# Substitutions in a minibinder against a streptococcal ImmA/IrrE family metallo-endopeptidase

The target is an ImmA/IrrE family metallo-endopeptidase from Streptococcus.

Target sequence: MLNDKIQELLNKYNVFLYFFDDHILQRDGFYIPSIKTIFINNKLNEDEQFRVILHELGHLKHLSYNHINLIVKHENEANRFMIRKLIEEQLRIQDEGNFNWLLFAKQHHLNTICDETMIQEEYKKLISRE

Starting minibinder: SLEAALELMERIFAAAKKKAKDPEKLEQIQDKARPTFIKILQVWGEIIDASKSGEDKEELRQELENLVDEMQEYDEEIEELANQ

Structure prediction before any mutation:
């Protein structure tokens, strides 16, 4: 089921998936377009893998940004895309008025102050139809 | 294997050149990216070897992190030129 969703995304964007051990690199994942491969850390469970794959695919939407001073902007936009998709999925199964952003952040391991701010902002946008 | 990864990159580089509107400019960037990718593969292998022997590999990990960042910068430019 989740593997089917991942495979469907990989086929849609024509990318390979490679898993690496945490002792190699301590990031959760990254993408190298020159070999069309998304690299995912083996320490991640299936839900975390899916979120990281979505984040890396979000970078594909921003490949036209080529300035170094935009690198931070690109990472924030990829994180925001991921957070928005996760909130959209949550709202499909619960009422908007019952959304608990603290529980959402804990559930998805989004632990930084920056993550919490993005969650609140994207939630407000989704309920205000912005 | 290292040879397989490099062969895949070269196939993708060649395919991208066939599609590019400016293949010479694309090749210039690909030529800069190639040694960085080779170094990534070498450092990756060194980390695996150090892990098997129990040696400390933190400097190698940091070097790999830096190389991946450098490769991604080249890859952004390669993707822009390949998709013009």
């Amino acid at each position: 089921m989740l593997n089917d969703k991942i495979q469907e995304l990989l086929n849609k964007y024509n990318v390979f998936l490679y898993f690496f051990d945490d002792h190699i690199l301590q990031r959760d994942g990254f993408y190298i377009p020159s070999i069309k491969t998304i690299f995912i850390n083996n320490k991640l469970n299936e839900d975390e893998q899916f979120r990281v794959i979505l984040h890396e695919l979000g970078h594909l939407k921003h490949l036209s940004y080529n300035h170094i001073n935009l690198i931070v902007k690109h990472e924030n936009e990829a994180n925001r895309f991921m957070i928005r998709k996760l909130i959209e999925e949550q709202l499909r199964i619960q009422d908007e008025g019952n959304f608990n952003w603290l529980l959402f952040a804990k559930q998805h391991h989004l632990n930084t102050i920056c993550d919490e701010t993005m969650i609140q902002e994207e939630y407000k946008k989704l309920i205000s139809r912005e | 294997s290292l040879e397989a990864a490099l062969e895949l990159m070269e196939r993708i580089f060649a395919a991208a050149k066939k599609k590019a509107k400016d293949p010479e400019k694309l090749e210039q960037i690909q030529d800069k990216a190639r040694p960085t990718f080779i170094k990534i593969l070498q450092v990756w292998g060194e980390i695996i070897d150090a892990s098997k022997s129990g040696e400390d590999k933190e400097e190698l990990r940091q070097e790999l992190e830096n190389l991946v960042d450098e490769m991604q910068e080249y890859d952004e430019e390669i993707e822009e030129l390949a998709n013009q």

Every structure and every change in binding described here is predicted, not measured.

## 1. I12P/I47V

In our computational screen, I12P/I47V is predicted to weaken binding. In the starting design, Ile12 of the binder's first helix rests against target Ser34, Ile35 and Lys36, while Ile47 of the second helix meets target Ile24. The variant cannot be placed reliably on the target.

Proline lacks the amide hydrogen that would continue the helical hydrogen bonding, and valine is one carbon shorter than isoleucine. Either could loosen the fit, and their effects cannot be separated. The starting design remains the incumbent, the best so far and the basis for the next variant.

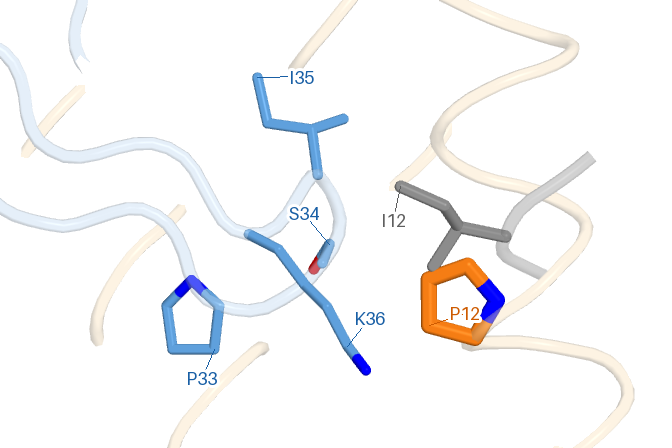
I12P beside target Pro33, Ser34, Ile35 and Lys36, with the old side chain in gray, the new one in orange and target residues in blue. Here and below, any dashes link polar atoms that lie close in one sampled model; the discussion ignores those that don't recur across predictions.

## 2. L64I

L64I is expected to weaken binding greatly. Binder Leu64, in the third helix, lies against target Leu25, and with isoleucine in its place no dependable binding arrangement emerges.

The two side chains are isomers, but isoleucine branches next to the backbone. The inference is that this contact, or the helix presenting it, depends on shape as well as hydrophobicity. Leu64 stays.

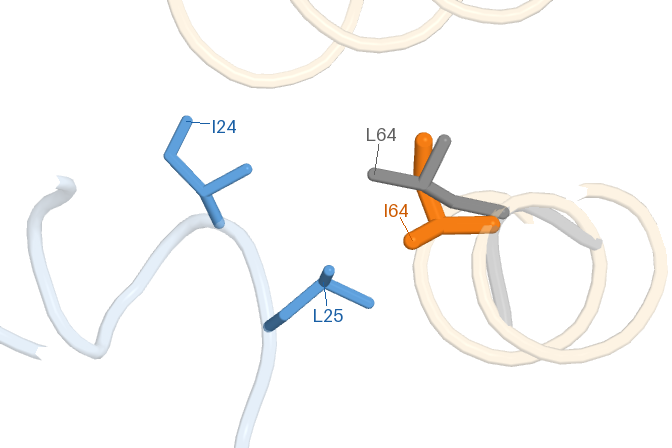
L64I near target Ile24 and Leu25, with the variant laid onto the earlier design's pose.

## 3. E65W/D75S

For E65W/D75S, the predicted effect on binding is strongly unfavorable. Both positions lie in the binder's third helix. In the incumbent, Glu65 touches target Leu25 and forms a salt bridge with target Arg27, while Asp75 sits against target Pro33 and Ser34 and hydrogen-bonds to the latter. The variant's position on the target is uncertain.

Tryptophan puts a bulky ring where a charge was, and serine is shorter than aspartate and neutral. Either may be responsible, and neither is kept.

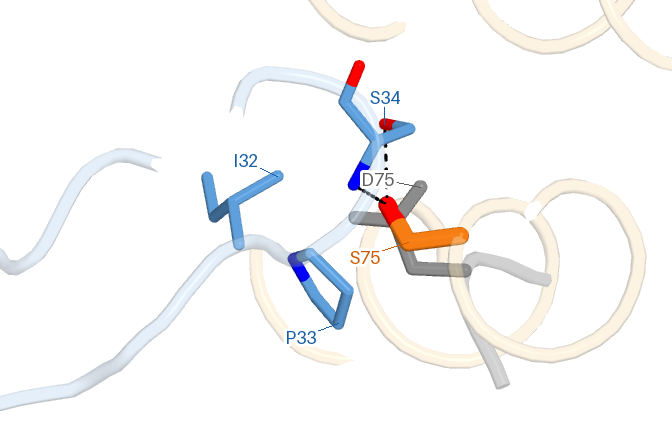
D75S beside target Ile32, Pro33 and Ser34.

## 4. V68Y/E77H

With V68Y/E77H, the binder is predicted to hold the target much less well. In its third helix, Val68 meets target Phe30, whereas Glu77 has no persistent partner on the target. No trustworthy complex is obtained for the variant.

A tyrosine ring may be too large for the space beside Phe30, although a contribution from the histidine cannot be excluded. The incumbent stands.

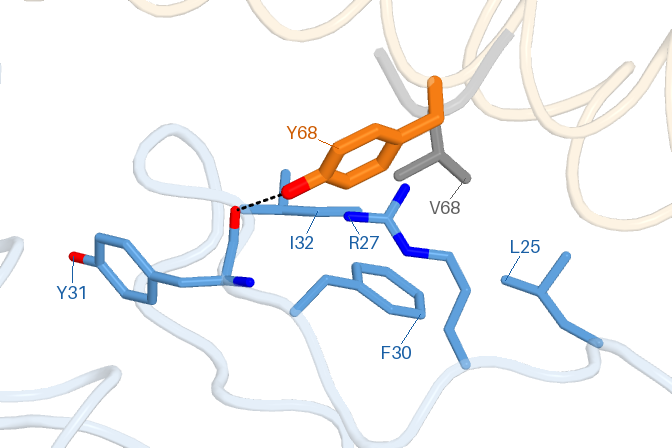
V68Y among target Leu25, Arg27, Phe30, Tyr31 and Ile32.

## 5. E77N

The model suggests that E77N leaves affinity about where it was. Neither glutamate nor asparagine at this third-helix position keeps a stable contact with the target, so removing the charge and shortening the side chain probably disturbs little. Glu77 is retained.

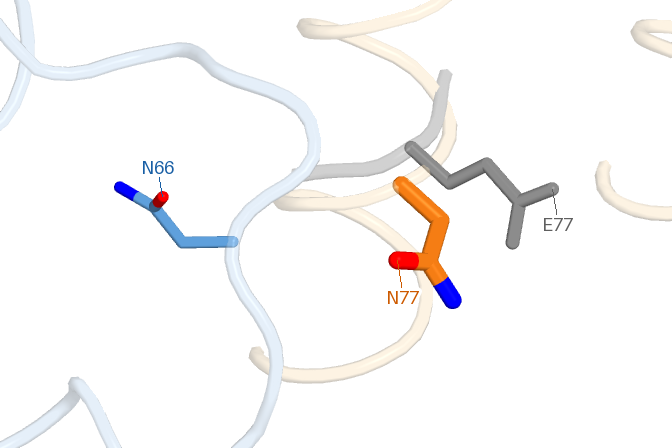
E77N and target Asn66.

## 6. E79W

In the screen, E79W is predicted to leave binding essentially unchanged. Glu79, late in the binder's third helix, lies against target Pro33 and Leu63. Tryptophan keeps Leu63 but exchanges Pro33 for target His62.

This edge of the interface seems to have room for a large ring without rewarding it. The substitution is not carried forward.

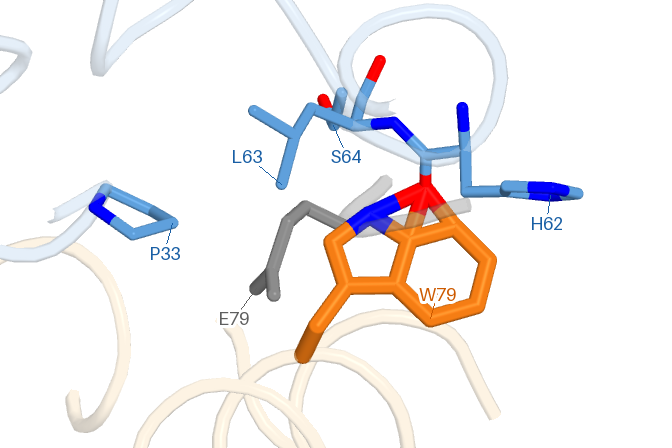
E79W near target Pro33, His62, Leu63 and Ser64.

## 7. E65S

E65S is expected to improve binding. Binder Glu65 had a contact with target Leu25 and a salt bridge to target Arg27. Ser65 gives up both and instead makes hydrogen bonds to Arg27, including one through the backbone. Elsewhere, binder Glu79 loses its contact with target Pro33.

A short polar side chain may let the third helix settle closer to the loop bearing Arg27. It also has less flexibility to lose on binding than glutamate, so a salt bridge need not be the better choice. This variant becomes the incumbent.

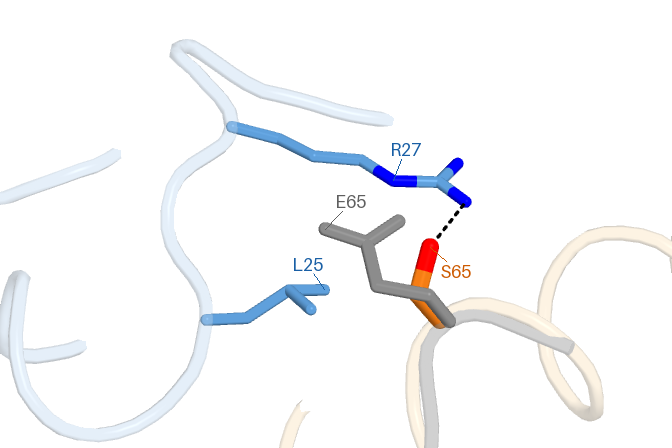
E65S beside target Leu25 and Arg27, with the old binder laid onto the new pose.

## 8. D69E/E79R

When D69E/E79R is evaluated, the computed verdict is strongly unfavorable. In the binder's third helix, Asp69 forms a salt bridge with target Arg27, and Glu69 preserves it. Glu79 has no lasting target contact in the incumbent, whereas Arg79 reaches target Pro33. Binder Glu80 also picks up target Ser64.

These contacts do not explain the loss. The longer acid or the reversed charge could carry a cost, but neither is tested alone. Both are discarded.

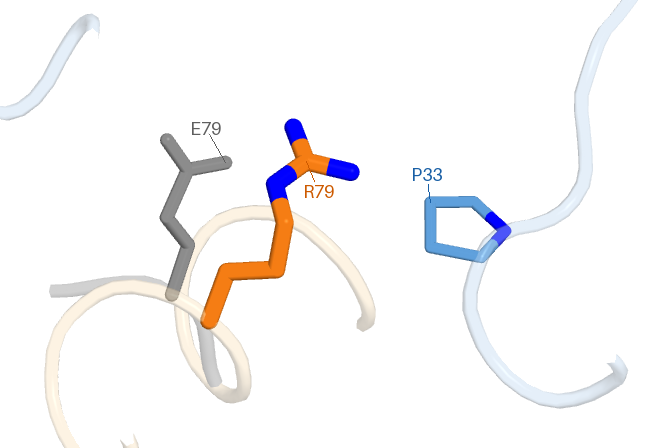
E79R beside target Pro33, with the old binder laid onto the new pose.

## 9. A5F/V68I

The A5F/V68I variant is predicted to bind the target better. Ala5, in the binder's first helix, only grazes target Ile35. Phe5 spreads across target Tyr18, Ile35, Thr37 and Phe39. In the third helix, Ile68 maintains the contact that valine made with target Phe30, and Glu79 regains target Pro33.

Phenylalanine suits this largely hydrophobic, partly aromatic patch, which alanine is too small to cover. Isoleucine adds just one carbon beside Phe30, a much smaller step than the earlier tyrosine. The ring makes the more visible change, but the gain can be assigned only to the pair. Both join Ser65 in the new incumbent.

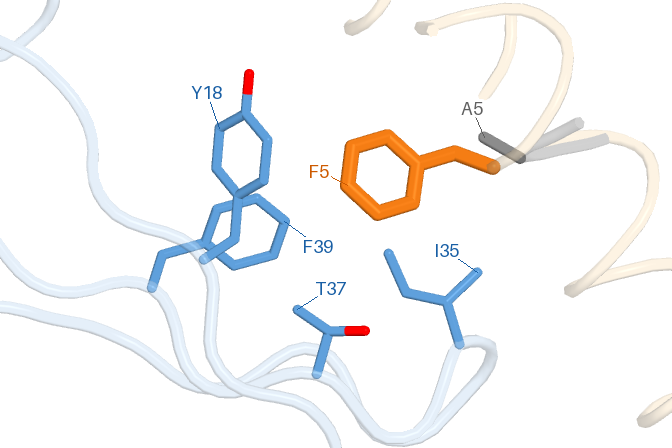
A5F against target Tyr18, Ile35, Thr37 and Phe39, with the old binder laid onto the new pose.

## 10. F37V

The model suggests that F37V leaves affinity far lower than before. Phe37, in the binder's second helix, presses on target Ile35, and the valine variant has no well-defined placement on the target.

Valine is hydrophobic but much shorter. It probably leaves a gap beside Ile35, and it may also give less support to the binder's own fold. Phe37 stays.

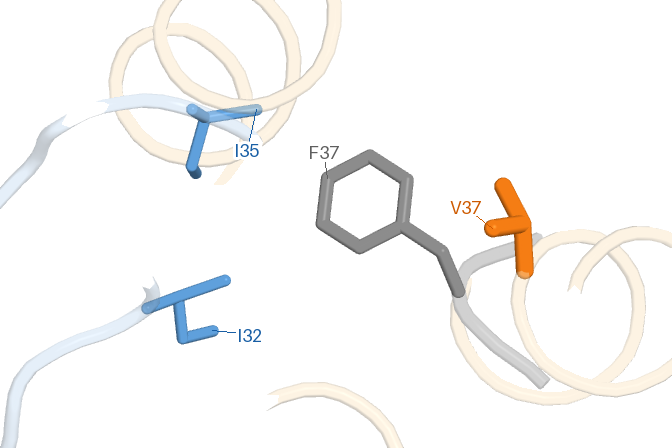
F37V near target Ile32 and Ile35, with the variant laid onto the earlier design's pose.

## 11. K57E

Our screen predicts little change in binding for K57E. Lys57, in the loop between the binder's second and third helices, leans on target His23, which glutamate only brushes.

Tolerance of both a reversed charge and a reduced contact suggests that this loop residue contributes little. The incumbent keeps its lysine.

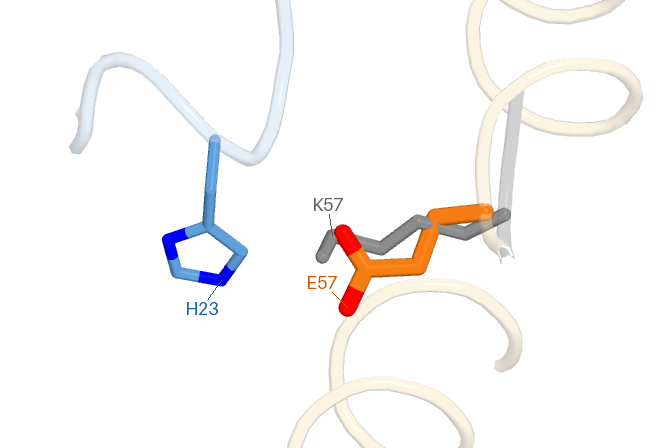
K57E beside target His23, with the old binder laid onto the new pose.

## 12. L8P

L8P is expected to leave binding roughly as it is. Leu8, in the binder's first helix, covers target Phe16 and Ile35. Proline loses both and makes only a glancing contact with target Ser34. Elsewhere, binder Met71 gains target Ile32, and binder Glu79 loses target Pro33.

The Met71 contact may offer some compensation, or Leu8 may be dispensable with Phe5 nearby on Ile35. Proline is not adopted.

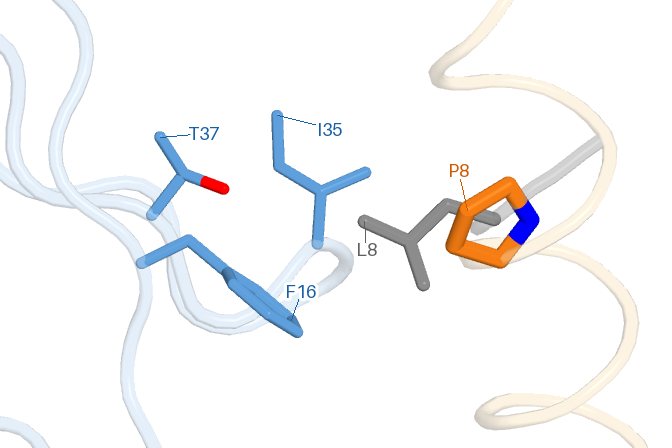
L8P near target Phe16, Ile35 and Thr37.

## 13. L8T

For L8T, the computed call is neutral. Threonine retains the leucine's contact with target Ile35 but not with target Phe16. Once again, binder Met71 gains target Ile32 while binder Glu79 leaves target Pro33.

Two quite different replacements thus give up Phe16 without an evident penalty, which suggests that this contact is secondary. Leu8 remains in the incumbent.

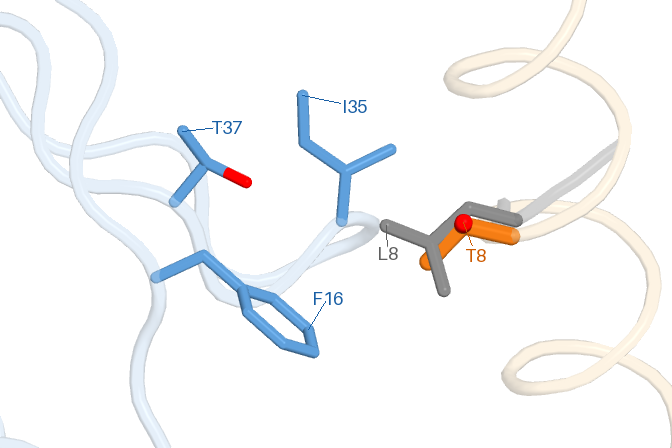
L8T near target Phe16, Ile35 and Thr37.

## 14. S65Q/E80Q

The S65Q/E80Q variant is predicted to bind less well. In the binder's third helix, Ser65 hydrogen-bonds to target Arg27, and Glu80 only skims target Ser64. Neither glutamine holds a target contact. The binder shifts on the target, and its Ile48 comes against target Ile24.

Losing the bonds to Arg27 is the likelier cause, although the pairing leaves this unproven. It would fit the history of position 65, where the serine design outperforms those with the longer glutamate, glutamine or tryptophan. The incumbent is unchanged.

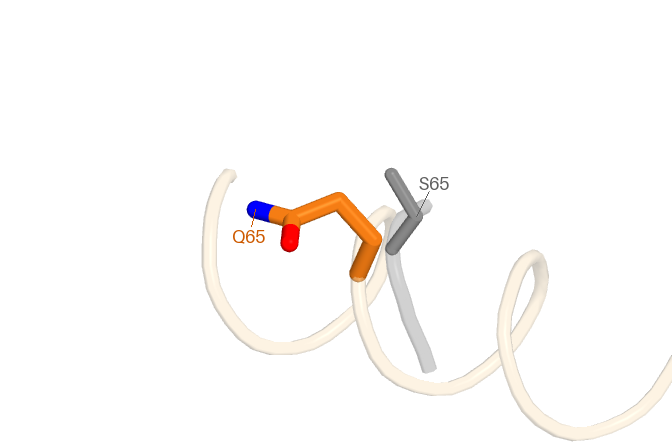
S65Q with the old binder laid onto the new pose and no target residue close enough to be drawn.

## 15. E7P

The model suggests that E7P leaves affinity higher than before. Neither glutamate nor proline at this position in the binder's first helix has a sustained contact with the target. The new contact appears nearby, where binder Leu2 meets target Tyr18.

Proline may adjust the start of the helix so that Leu2 can reach the aromatic ring. This indirect explanation is tentative. E7P is carried forward into the new incumbent.

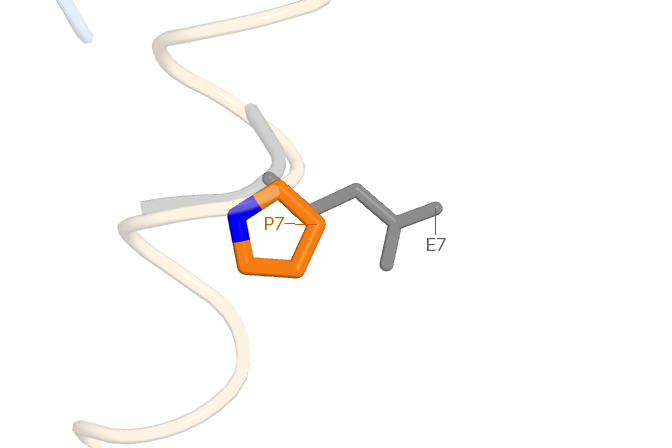
E7P, with no target residue close enough to be drawn.

## 16. E77D

In the computational screen, E77D is predicted to leave binding about the same. Glutamate and aspartate at this third-helix position both make only marginal contact with target Asn66, in keeping with the earlier indifference to asparagine.

Binder Leu2 loses target Tyr18 without a clear penalty, which cautions against crediting that contact alone for the effect of E7P. Glu77 is kept.

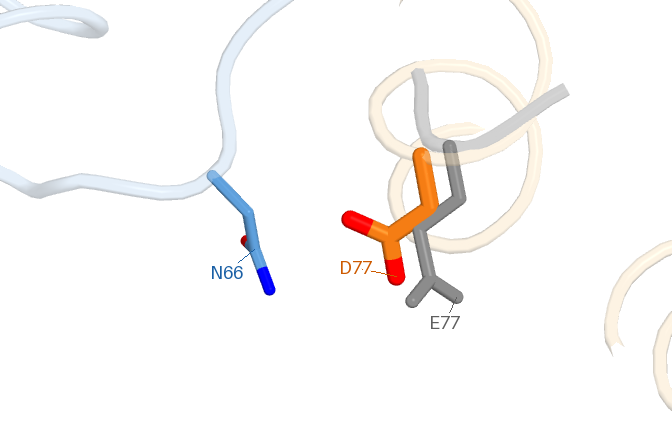
E77D beside target Asn66.

## The resulting design

The best design overall is variant 15, which carries A5F/E7P/E65S/V68I. It is predicted to bind far better than the starting design, and its interface is modelled with confidence.

Final minibinder: SLEAFLPLMERIFAAAKKKAKDPEKLEQIQDKARPTFIKILQVWGEIIDASKSGEDKEELRQELSNLIDEMQEYDEEIEELANQ

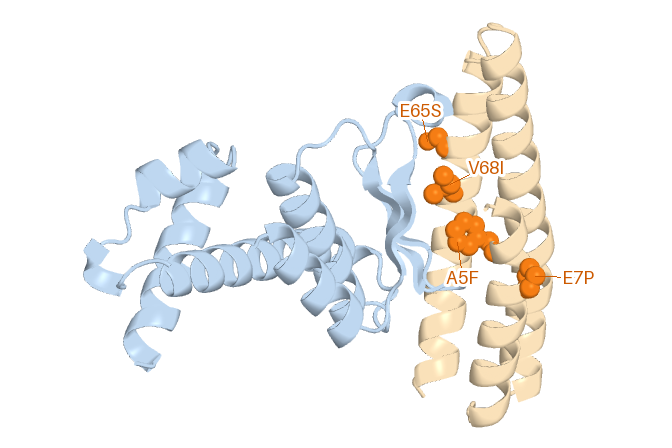
The final complex, with the target in pale blue, the binder in pale orange and the side chains that differ from the start as orange spheres.

## What the target wants from a binder

The predictions favor well-fitted hydrophobic side chains on the target's strands and nearby loops. Binder Phe5 covers target Tyr18, Thr37 and Phe39, and joins binder Met9, Ile12 and Phe37 around target Ile35. Binder Leu64 meets target Leu25, and binder Ile68 meets target Phe30. The clearest requirements are a large side chain such as phenylalanine at binder position 37 and leucine in preference to isoleucine at 64. Binder Trp44, never varied, spans target Tyr18, Phe20, Ile24, Phe30 and Phe39 and also appears central.

At target Arg27, the predictions favor a small hydrogen-bonding residue at binder position 65, with Asp69 supplying the salt bridge. Binder Asp75 hydrogen-bonds to target Ser34, binder Gln72 to the backbone of target Tyr31, and binder Ser51 and Arg61 to target His23, though none of these is tested alone.

Binder positions 8, 57 and 77 tolerate the single substitutions tried, and 79 accepts tryptophan. Proline depends on its location in the binder, being favored at 7, neutral at 8 and part of an unfavorable pair at 12. The changes most clearly to avoid are F37V and L64I. Long side chains at 65, tyrosine at 68, valine at 47, serine at 75 and D69E/E79R also warrant caution, with the reservation that much of this evidence comes from paired substitutions.